Researcher: The site on this H-type lectin domain-containing protein from Pseudoalteromonas is mostly strands, mixing greasy side chains with polar groups. How does a binder cover the first without leaving the second unpaired?

The target sequence is: MAVPPKIEGRFIELQDTYTSPIWTKINFQQQYITPPAVFMLSTNQGGNPAIVRIRNVTTTGFEALPLEPSGEDGEHITMGAHYLAVEYGVHEFPDGAIMEVGNTDLRLELQYGDKSGFAPITPKGYKSLTFNRPFALRPNFFHSLQTLNSLDSNPPSQALVPFLTVAVQSGSLSTSGVNIALEASETALGVIQTETVAYMAVEPGSNRTFTDDNGVEVS

The starting 67-residue minibinder is: EVLNDEQIYYLANAAALLQQARQLFAEADEEEGEEYEAKRKRGRELMKKARKIMKDYFGVELEEEEQ

Backbone model:
């Protein structure tokens, strides 16, 4: 009998990092044999939405840094967020709902003219991600970068964090998979490296929005 | 605060909906006309669903997306 994969989640507070990055170290509440997938969830009250980067995911914890959108402002506030730490694999919740947690590697692709500094770097192609087990209904899909291997060109050692994000190709999410790529904005990447992207694909519950076979949402 | 299994399930769903909505809003900013309006409408629908989950299961009111 397989032991159910471990999962934990809780509310935490992160520091606003307007002038200088301050990584928040988070310790897990459970013991993990291998580093779990970590998802930072901007689902709380807290002002402007922020990208939260993750690094140094270990069996005991991780570090997180909220990044504010460019265009700055003068206000610094503590950001509240939830995290989930989830062992990779398929999870079944008490009501029977299924969630798959997995990962894949992505690398930002460049073409002529891309490294102008402040111009966005858009996807050049998408990687097909096949779920280990097809869902009965189209799942909700959440992705989170697990690593910080790519660095800003100037200065790379000062923890300036590039605005790398994952793009989901429009219309590609199905019961069996999804297509994803990296993209970048407002960054001058000096080091481009492969990043690990974790995902959770979660079956909609009793409150779900039903999506028909043509991708049209129905309720 | 430590979440139970039911809260974790609903949080995962709400997070996924919010992430998709935010991507739709960002994509809409590069569009005009009908494509802009369609992406904004779908993004607002997803945000509404996520907001309901957060209110019903967490007692949290998410801020509205500004235009």
């Amino acid at each position: 009998m397989a032991v159910p994969p471990k999962i934990e989640g809780r509310f935490i507070e992160l520091q606003d990092t307007y002038t200088s990055p301050i990584w928040t170290k988070i310790n897990f509440q459970q013991q993990y044999i291998t580093p779990p997938a970590v998802f930072m969830l901007s689902t709380n009250q807290g002002g402007n939405p922020a990208i939260v980067r993750i690094r140094n995911v270990t069996t005991t914890g991780f570090e997180a840094l909220p990044l504010e959108p460019s265009g700055e402002d003068g206000e610094h506030i503590t950001m509240g967020a939830h995290y989930l730490a989830v062992e990779y694999g398929v999870h079944e919740f008490p009501d029977g709902a299924i969630m798959e947690v997995g990962n894949t590697d992505l690398r930002l692709e460049l073409q002529y003219g891309d490294k102008s500094g402040f111009a966005p770097i858009t996807p050049k192609g998408y990687k097909s991600l096949t779920f280990n087990r097809p869902f009965a209904l189209r799942p909700n899909f959440f992705h989170s970068l697990q690593t910080l291997n790519s660095l800003d060109s100037n200065p790379p050692s000062q923890a300036l964090v590039p605005f790398l994000t994952v793009a989901v190709q429009s219309g590609s999410l199905s019961t069996s998979g999804v297509n994803i790529a990296l993209e970048a904005s407002e960054t001058a990447l000096g080091v481009i490296q492969t990043e690990t992207v974790a995902y959770m694909a979660v079956e909609p519950g009793s409150n779900r929005t039903f999506t028909d076979d043509n991708g049209v949402e129905v309720s | 605060e430590v979440l139970n299994d039911e809260q974790i399930y609903y949080l995962a769903n709400a997070a996924a909906l919010l992430q998709q909505a935010r991507q739709l809003f960002a994509e809409a900013d590069e569009e005009e006309g009908e494509e802009y309006e369609a992406k904004r409408k779908r993004g607002r629908e997803l945000m509404k669903k996520a907001r309901k989950i957060m209110k019903d299961y967490f007692g949290v009111e998410l801020e509205e997306e500004e235009q």

Modeller: It begins with its first helix laid across those strands. All the structures and binding outcomes here are computed, not measured.

Researcher: Binder Ala14 has no regular partner, and Gln23 hydrogen-bonds to the target's Val168 backbone. Is binding worse or better with Ala14Leu and Gln23Ile?

Modeller: Much worse, by prediction. No reliable pose emerges. Isoleucine cannot supply that hydrogen bond and leucine adds bulk, so either could be responsible.

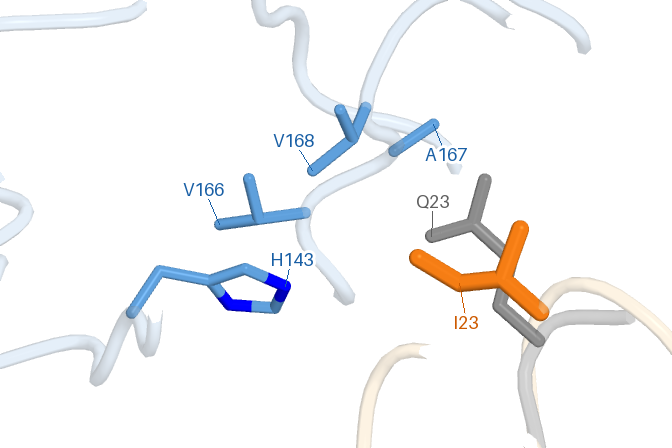
Gln23Ile laid onto the earlier pose near target His143 and Val168, with the old side chain gray, the new orange and target residues blue. Each close-up shows one of several predicted models, with close polar atoms joined by dashes; the text counts only contacts that most of the models share.

Researcher: Binder Met54 rests against target Thr43, and Glu63 grazes target Gly47. Would Met54Leu with Glu63Leu be a gain or a loss?

Modeller: A large predicted loss. Leu54 loses hold of the target, while Leu63 reaches target Asn44 and Gln45. The binder shifts and its Leu3 loses a backbone hydrogen bond with target Gly9, probably a poor trade.

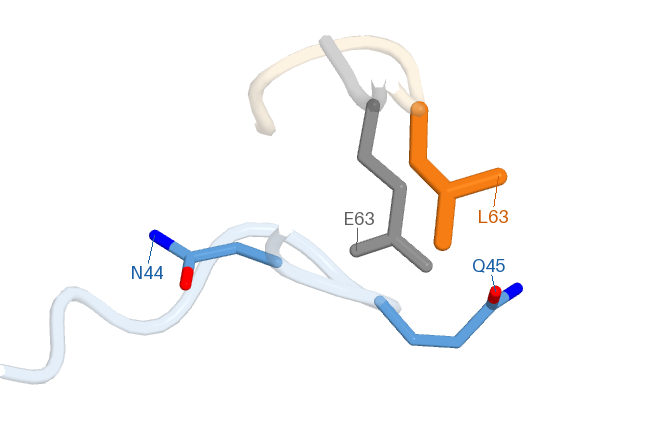
Glu63Leu near target Asn44 and Gln45, with the old binder laid onto the new pose.

Researcher: Binder Glu27 only brushes target Val168. Can I order Glu27Met without worrying about losing binding?

Modeller: No, binding is expected to drop. Met27 just skims target Ser170, so a greasy side chain may be left in water, where glutamate is more comfortable.

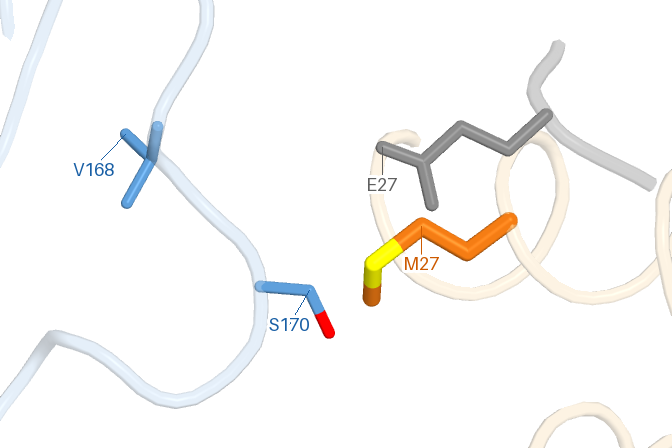
Glu27Met near target Val168 and Ser170.

Researcher: Binder Leu3, in the opening loop, pairs backbones with target Gly9 and touches target His82. Binder Leu17 grazes target Asn140. Does the variant with Leu3Phe and Leu17Ile gain or lose affinity?

Modeller: It loses predicted affinity. Ile17 stays marginal. Phe3 touches target Gly9, Arg10 and His82, but the backbone bond disappears, as does binder Leu11's contact with target Leu41. The ring may fit the strand edge poorly, though its effect isn't isolated.

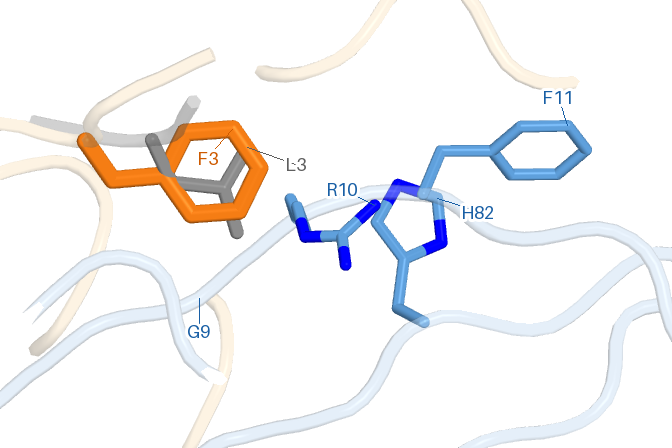
Leu3Phe near target Gly9, Arg10 and His82.

Researcher: Binder Asp5, on the first helix, lies against target Pro94, while Lys49, on the second, has no lasting contact. How's binding affected by Asp5Arg with Lys49Ile?

Modeller: Positively, in the prediction, so this replaces the start as the baseline. Arg5 hydrogen-bonds to the target's Glu92 backbone and touches its Phe93. Ile49 meets target Phe210 and Val218, plausibly extending the hydrophobic interface, and binder Tyr10 gains a hydrogen bond to target Arg208. Either change could account for the gain.

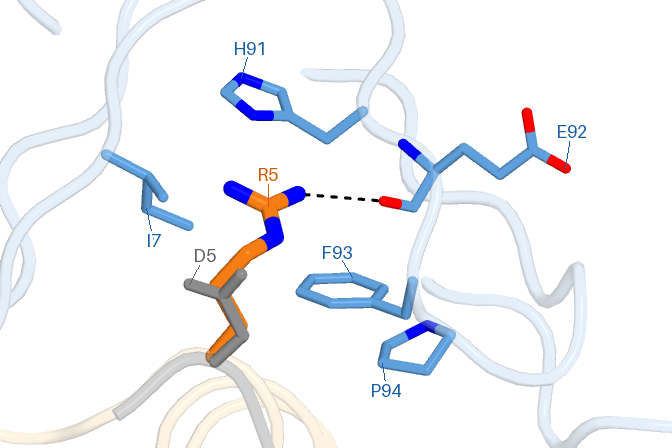
Asp5Arg near target Glu92, Phe93 and Pro94.

Researcher: With Arg5 engaging target Glu92 and Phe93, is binding worse or better with Arg5Leu?

Modeller: Better, as modelled, and Leu5 joins the baseline. It sits against target Pro94, and binder Ile8 adds contact with target Gly9. Covering the nonpolar proline ring seems worth more than a hydrogen bond that water could also supply.

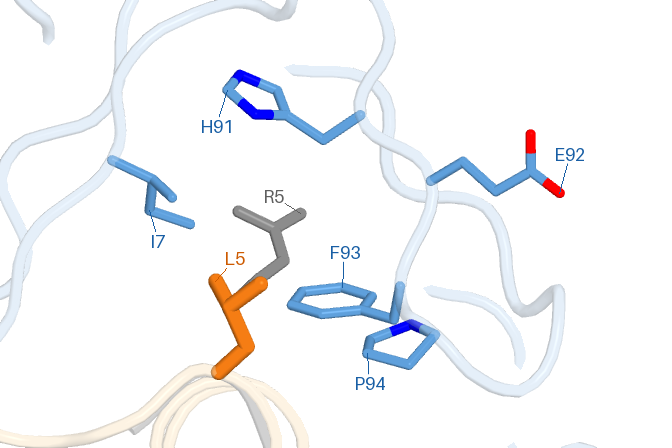
Arg5Leu near target Glu92, Phe93 and Pro94.

Researcher: Binder Glu1 pairs backbones with target Phe11, and Asp56 has no consistent partner. Would Glu1Ser with Asp56Glu be a gain or a loss?

Modeller: Neither one, by prediction, so the baseline stays. Ser1 keeps the bond, which uses no side-chain atoms, and Glu56 remains unengaged.

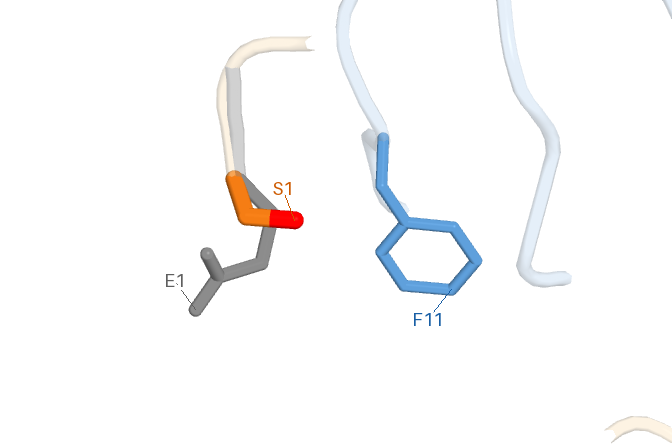
Glu1Ser near target Phe11.

Researcher: Binder Leu11 nestles among target Leu41, His82 and Leu84, while binder Glu30 brushes target Ser116. Can I order Leu11Arg with Glu30Asp without risking binding?

Modeller: No, predicted binding falls sharply. Arg11 retains only target Leu84, Asp30 has no stable contact, and the binder shifts, losing its original backbone pairing. A charge in that greasy patch is the likelier culprit, though the changes come together.

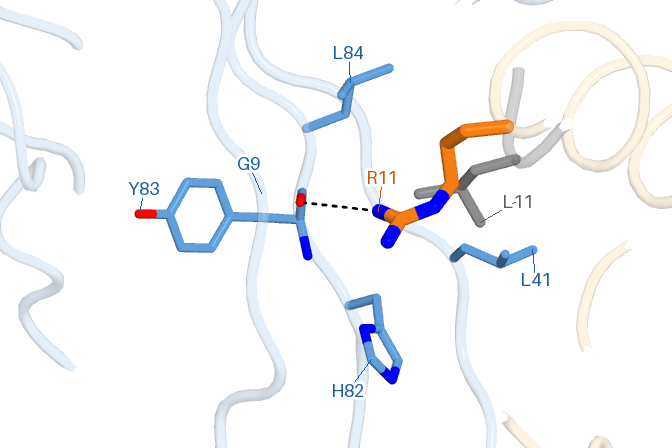
Leu11Arg near target Leu41, His82 and Leu84.

Researcher: Starting again from Leu11 in that patch and Glu1 paired with target Phe11, does Glu1Lys with Leu11Trp gain or lose affinity?

Modeller: It loses a great deal of computed affinity. Trp11 keeps leucine's partners, adds target Phe39, Phe142 and Met200, and hydrogen-bonds to target His82. But the binder moves: Lys1 now pairs with target Gly9, and Leu3 with target Ile7. The bulky ring may push the loop out of register, although Lys1 could contribute. More contact need not mean a better fit.

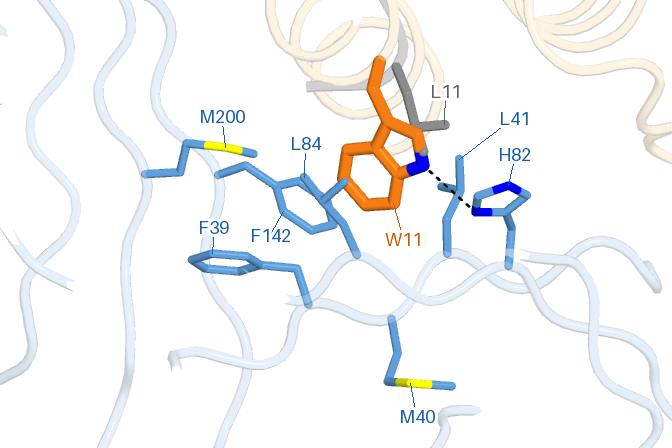
Leu11Trp among target Phe39, Leu41, His82, Leu84, Phe142 and Met200.

Researcher: Binder Ala15 faces target Leu41 and Phe142, and Glu65 in the binder's tail touches target Pro49. How's binding affected by Ala15Val with Glu65Val?

Modeller: Very negatively, as predicted. Val15 keeps the same neighbours, Val65 merely grazes target Gly47, and the opening loop loses its backbone bonds to target Gly9 and Phe11. Branched valine may crowd the helix's seat, though the lost tail contact could matter too.

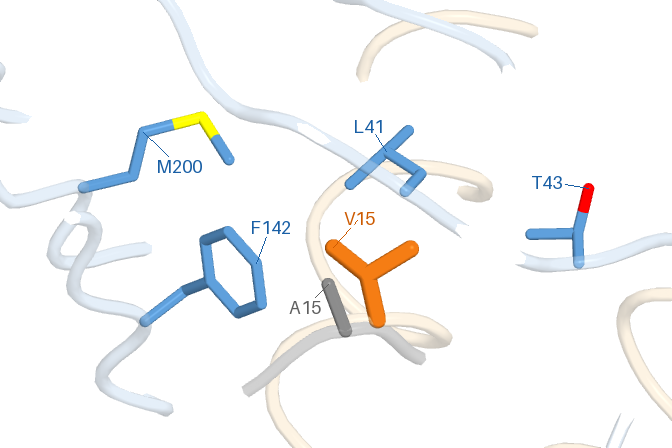
Ala15Val near target Leu41, Thr43, Phe142 and Met200.

Researcher: Binder Asn13 hydrogen-bonds to target Asn140 and touches target Val202. Is binding worse or better with Asn13Leu?

Modeller: Neither; predicted binding is about the same, and the change isn't kept. Leu13 lies against target Asn140, Val202 and Phe210, while binder Gln20 picks up hydrogen bonds to the target's Asn140 and Phe141 backbone. These may offset the lost bond.

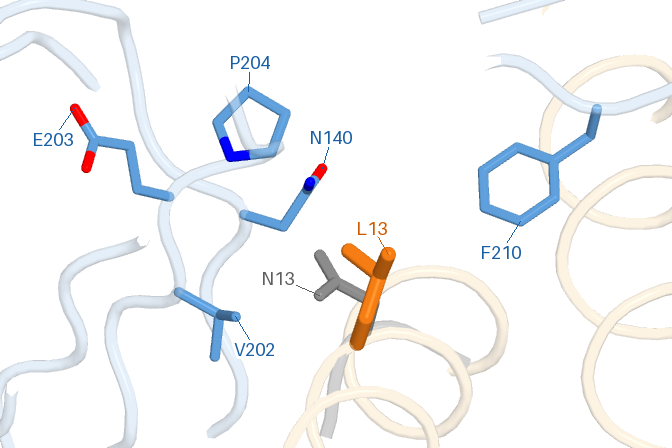
Asn13Leu near target Asn140, Val202 and Phe210.

Researcher: Binder Leu3 holds target Gly9 and His82, and Ala15 meets target Leu41 and Phe142. Would Leu3Val with Ala15Val be a gain or a loss?

Modeller: A heavy predicted loss, with no dependable pose to interpret. Ala15Val again accompanies a steep drop, which suggests limited room there without proving it.

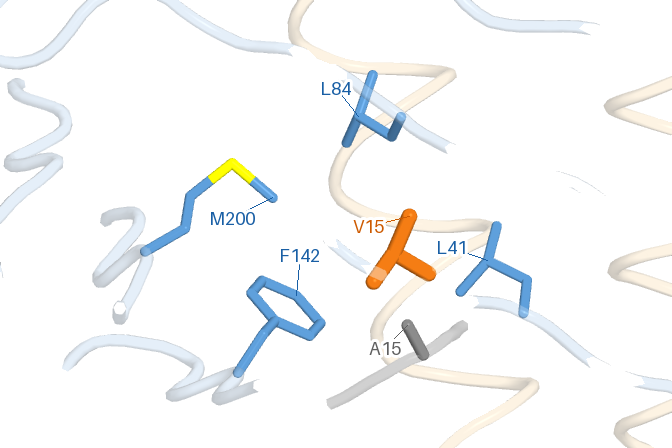
Ala15Val near target Leu41, Leu84, Phe142 and Met200.

Researcher: Binder Leu3 has that backbone bond to target Gly9, and Lys39 skims target Ser170. Can I safely order Leu3Pro with Lys39Gln?

Modeller: No, binding is expected to fall steeply. The pose shifts, Pro3 touches target Glu8 instead, and Gln39 has no lasting partner. Proline lacks a backbone amide hydrogen, which probably undermines pairing with the strand.

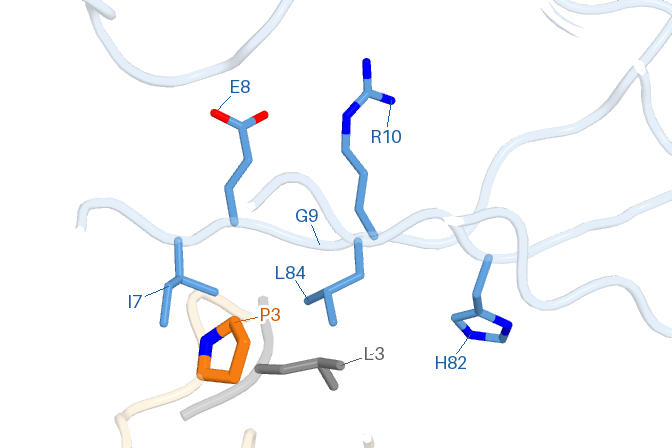
Leu3Pro near target Glu8, Gly9 and His82.

Researcher: Binder Val2 lightly touches target Gly9, Arg10 and Gln29, and Asn13 still engages target Asn140 and Val202. Does Val2Leu with Asn13Leu gain or lose affinity against the baseline?

Modeller: It gains predicted affinity, and both changes are kept. Leu2 settles against target Arg10 and Gln29, and Leu13 against target Asn140, which binder Gln20 again hydrogen-bonds. Binder Glu1 loses its pairing with target Phe11. Since Asn13Leu alone is neutral, Leu2's longer reach probably supplies the gain, perhaps jointly with Leu13.

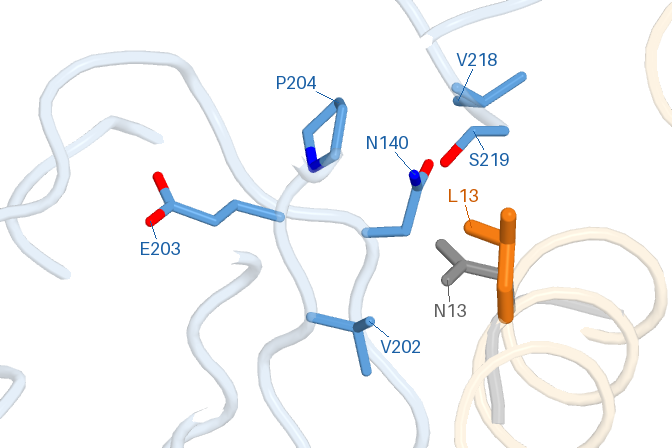
Asn13Leu near target Asn140, Val202 and Val218.

Researcher: Binder Glu1 now only brushes target Gly9 and Arg10. How's binding affected by Glu1Ser?

Modeller: Very negatively, in the prediction. Ser1 brushes the same residues, while binder Leu3, Ile8 and Tyr9 lose contact with target Arg10, Phe93 and Ala97, respectively. The local contacts don't explain so large a drop, and the same change is tolerated alongside Asp56Glu on the earlier baseline.

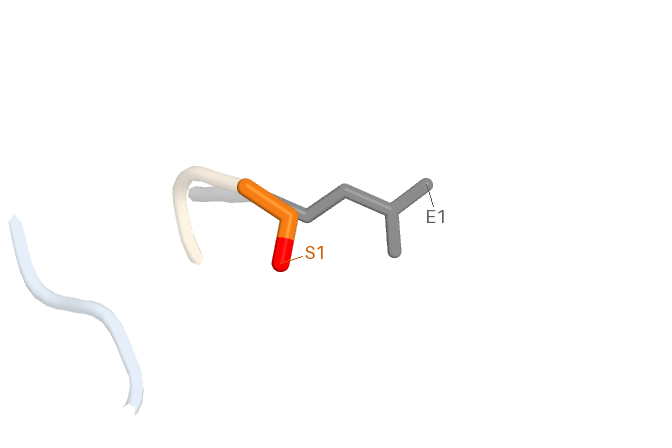
Glu1Ser, with no target residue close enough to be drawn.

Researcher: Which design comes out best overall?

Modeller: The one carrying Val2Leu, Asp5Leu, Asn13Leu and Lys49Ile. It is predicted to bind far better than the start, with a confidently modelled interface.

Its sequence is: ELLNLEQIYYLALAAALLQQARQLFAEADEEEGEEYEAKRKRGRELMKIARKIMKDYFGVELEEEEQ

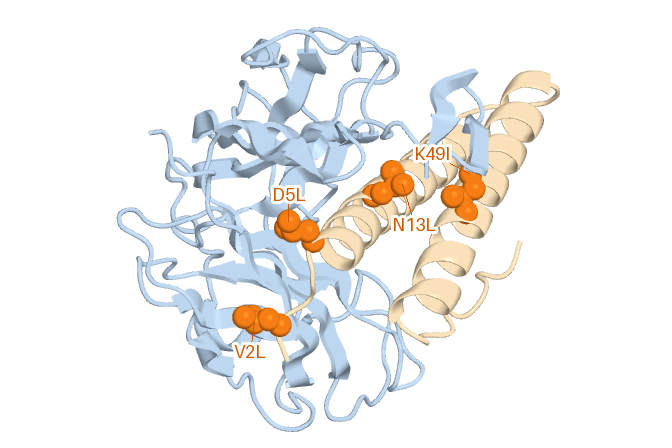
The final complex, with the target pale blue, the binder pale orange and side chains that differ from the start as orange spheres.

Researcher: So what does this target want from a binder?

Modeller: The predictions favor a closely fitted hydrophobic helix face: Leu5 on target Pro94, Ile8 and Tyr9 around target Phe93, Leu11 on target Leu41, His82 and Leu84, and small alanines at 12, 15 and 16 against target Met200 and Phe142. Binder Gln19, Gln20 and Glu27 provide hydrogen bonds to target His143, Asn140 and Ser170. On the flanks, the favored design has Leu2 against target Arg10 and Gln29, Leu3 paired with the target's Gly9 backbone, and Ile49 on target Phe210 and Val218.

They disfavor methionine at binder position 27 and, in the final design, serine at 1. On the less certain evidence of paired changes, they also argue against phenylalanine, valine or proline at 3, arginine or tryptophan at 11, and valine at 15. The recurring warning is any change that breaks the binder's Leu3 pairing with the target's Gly9.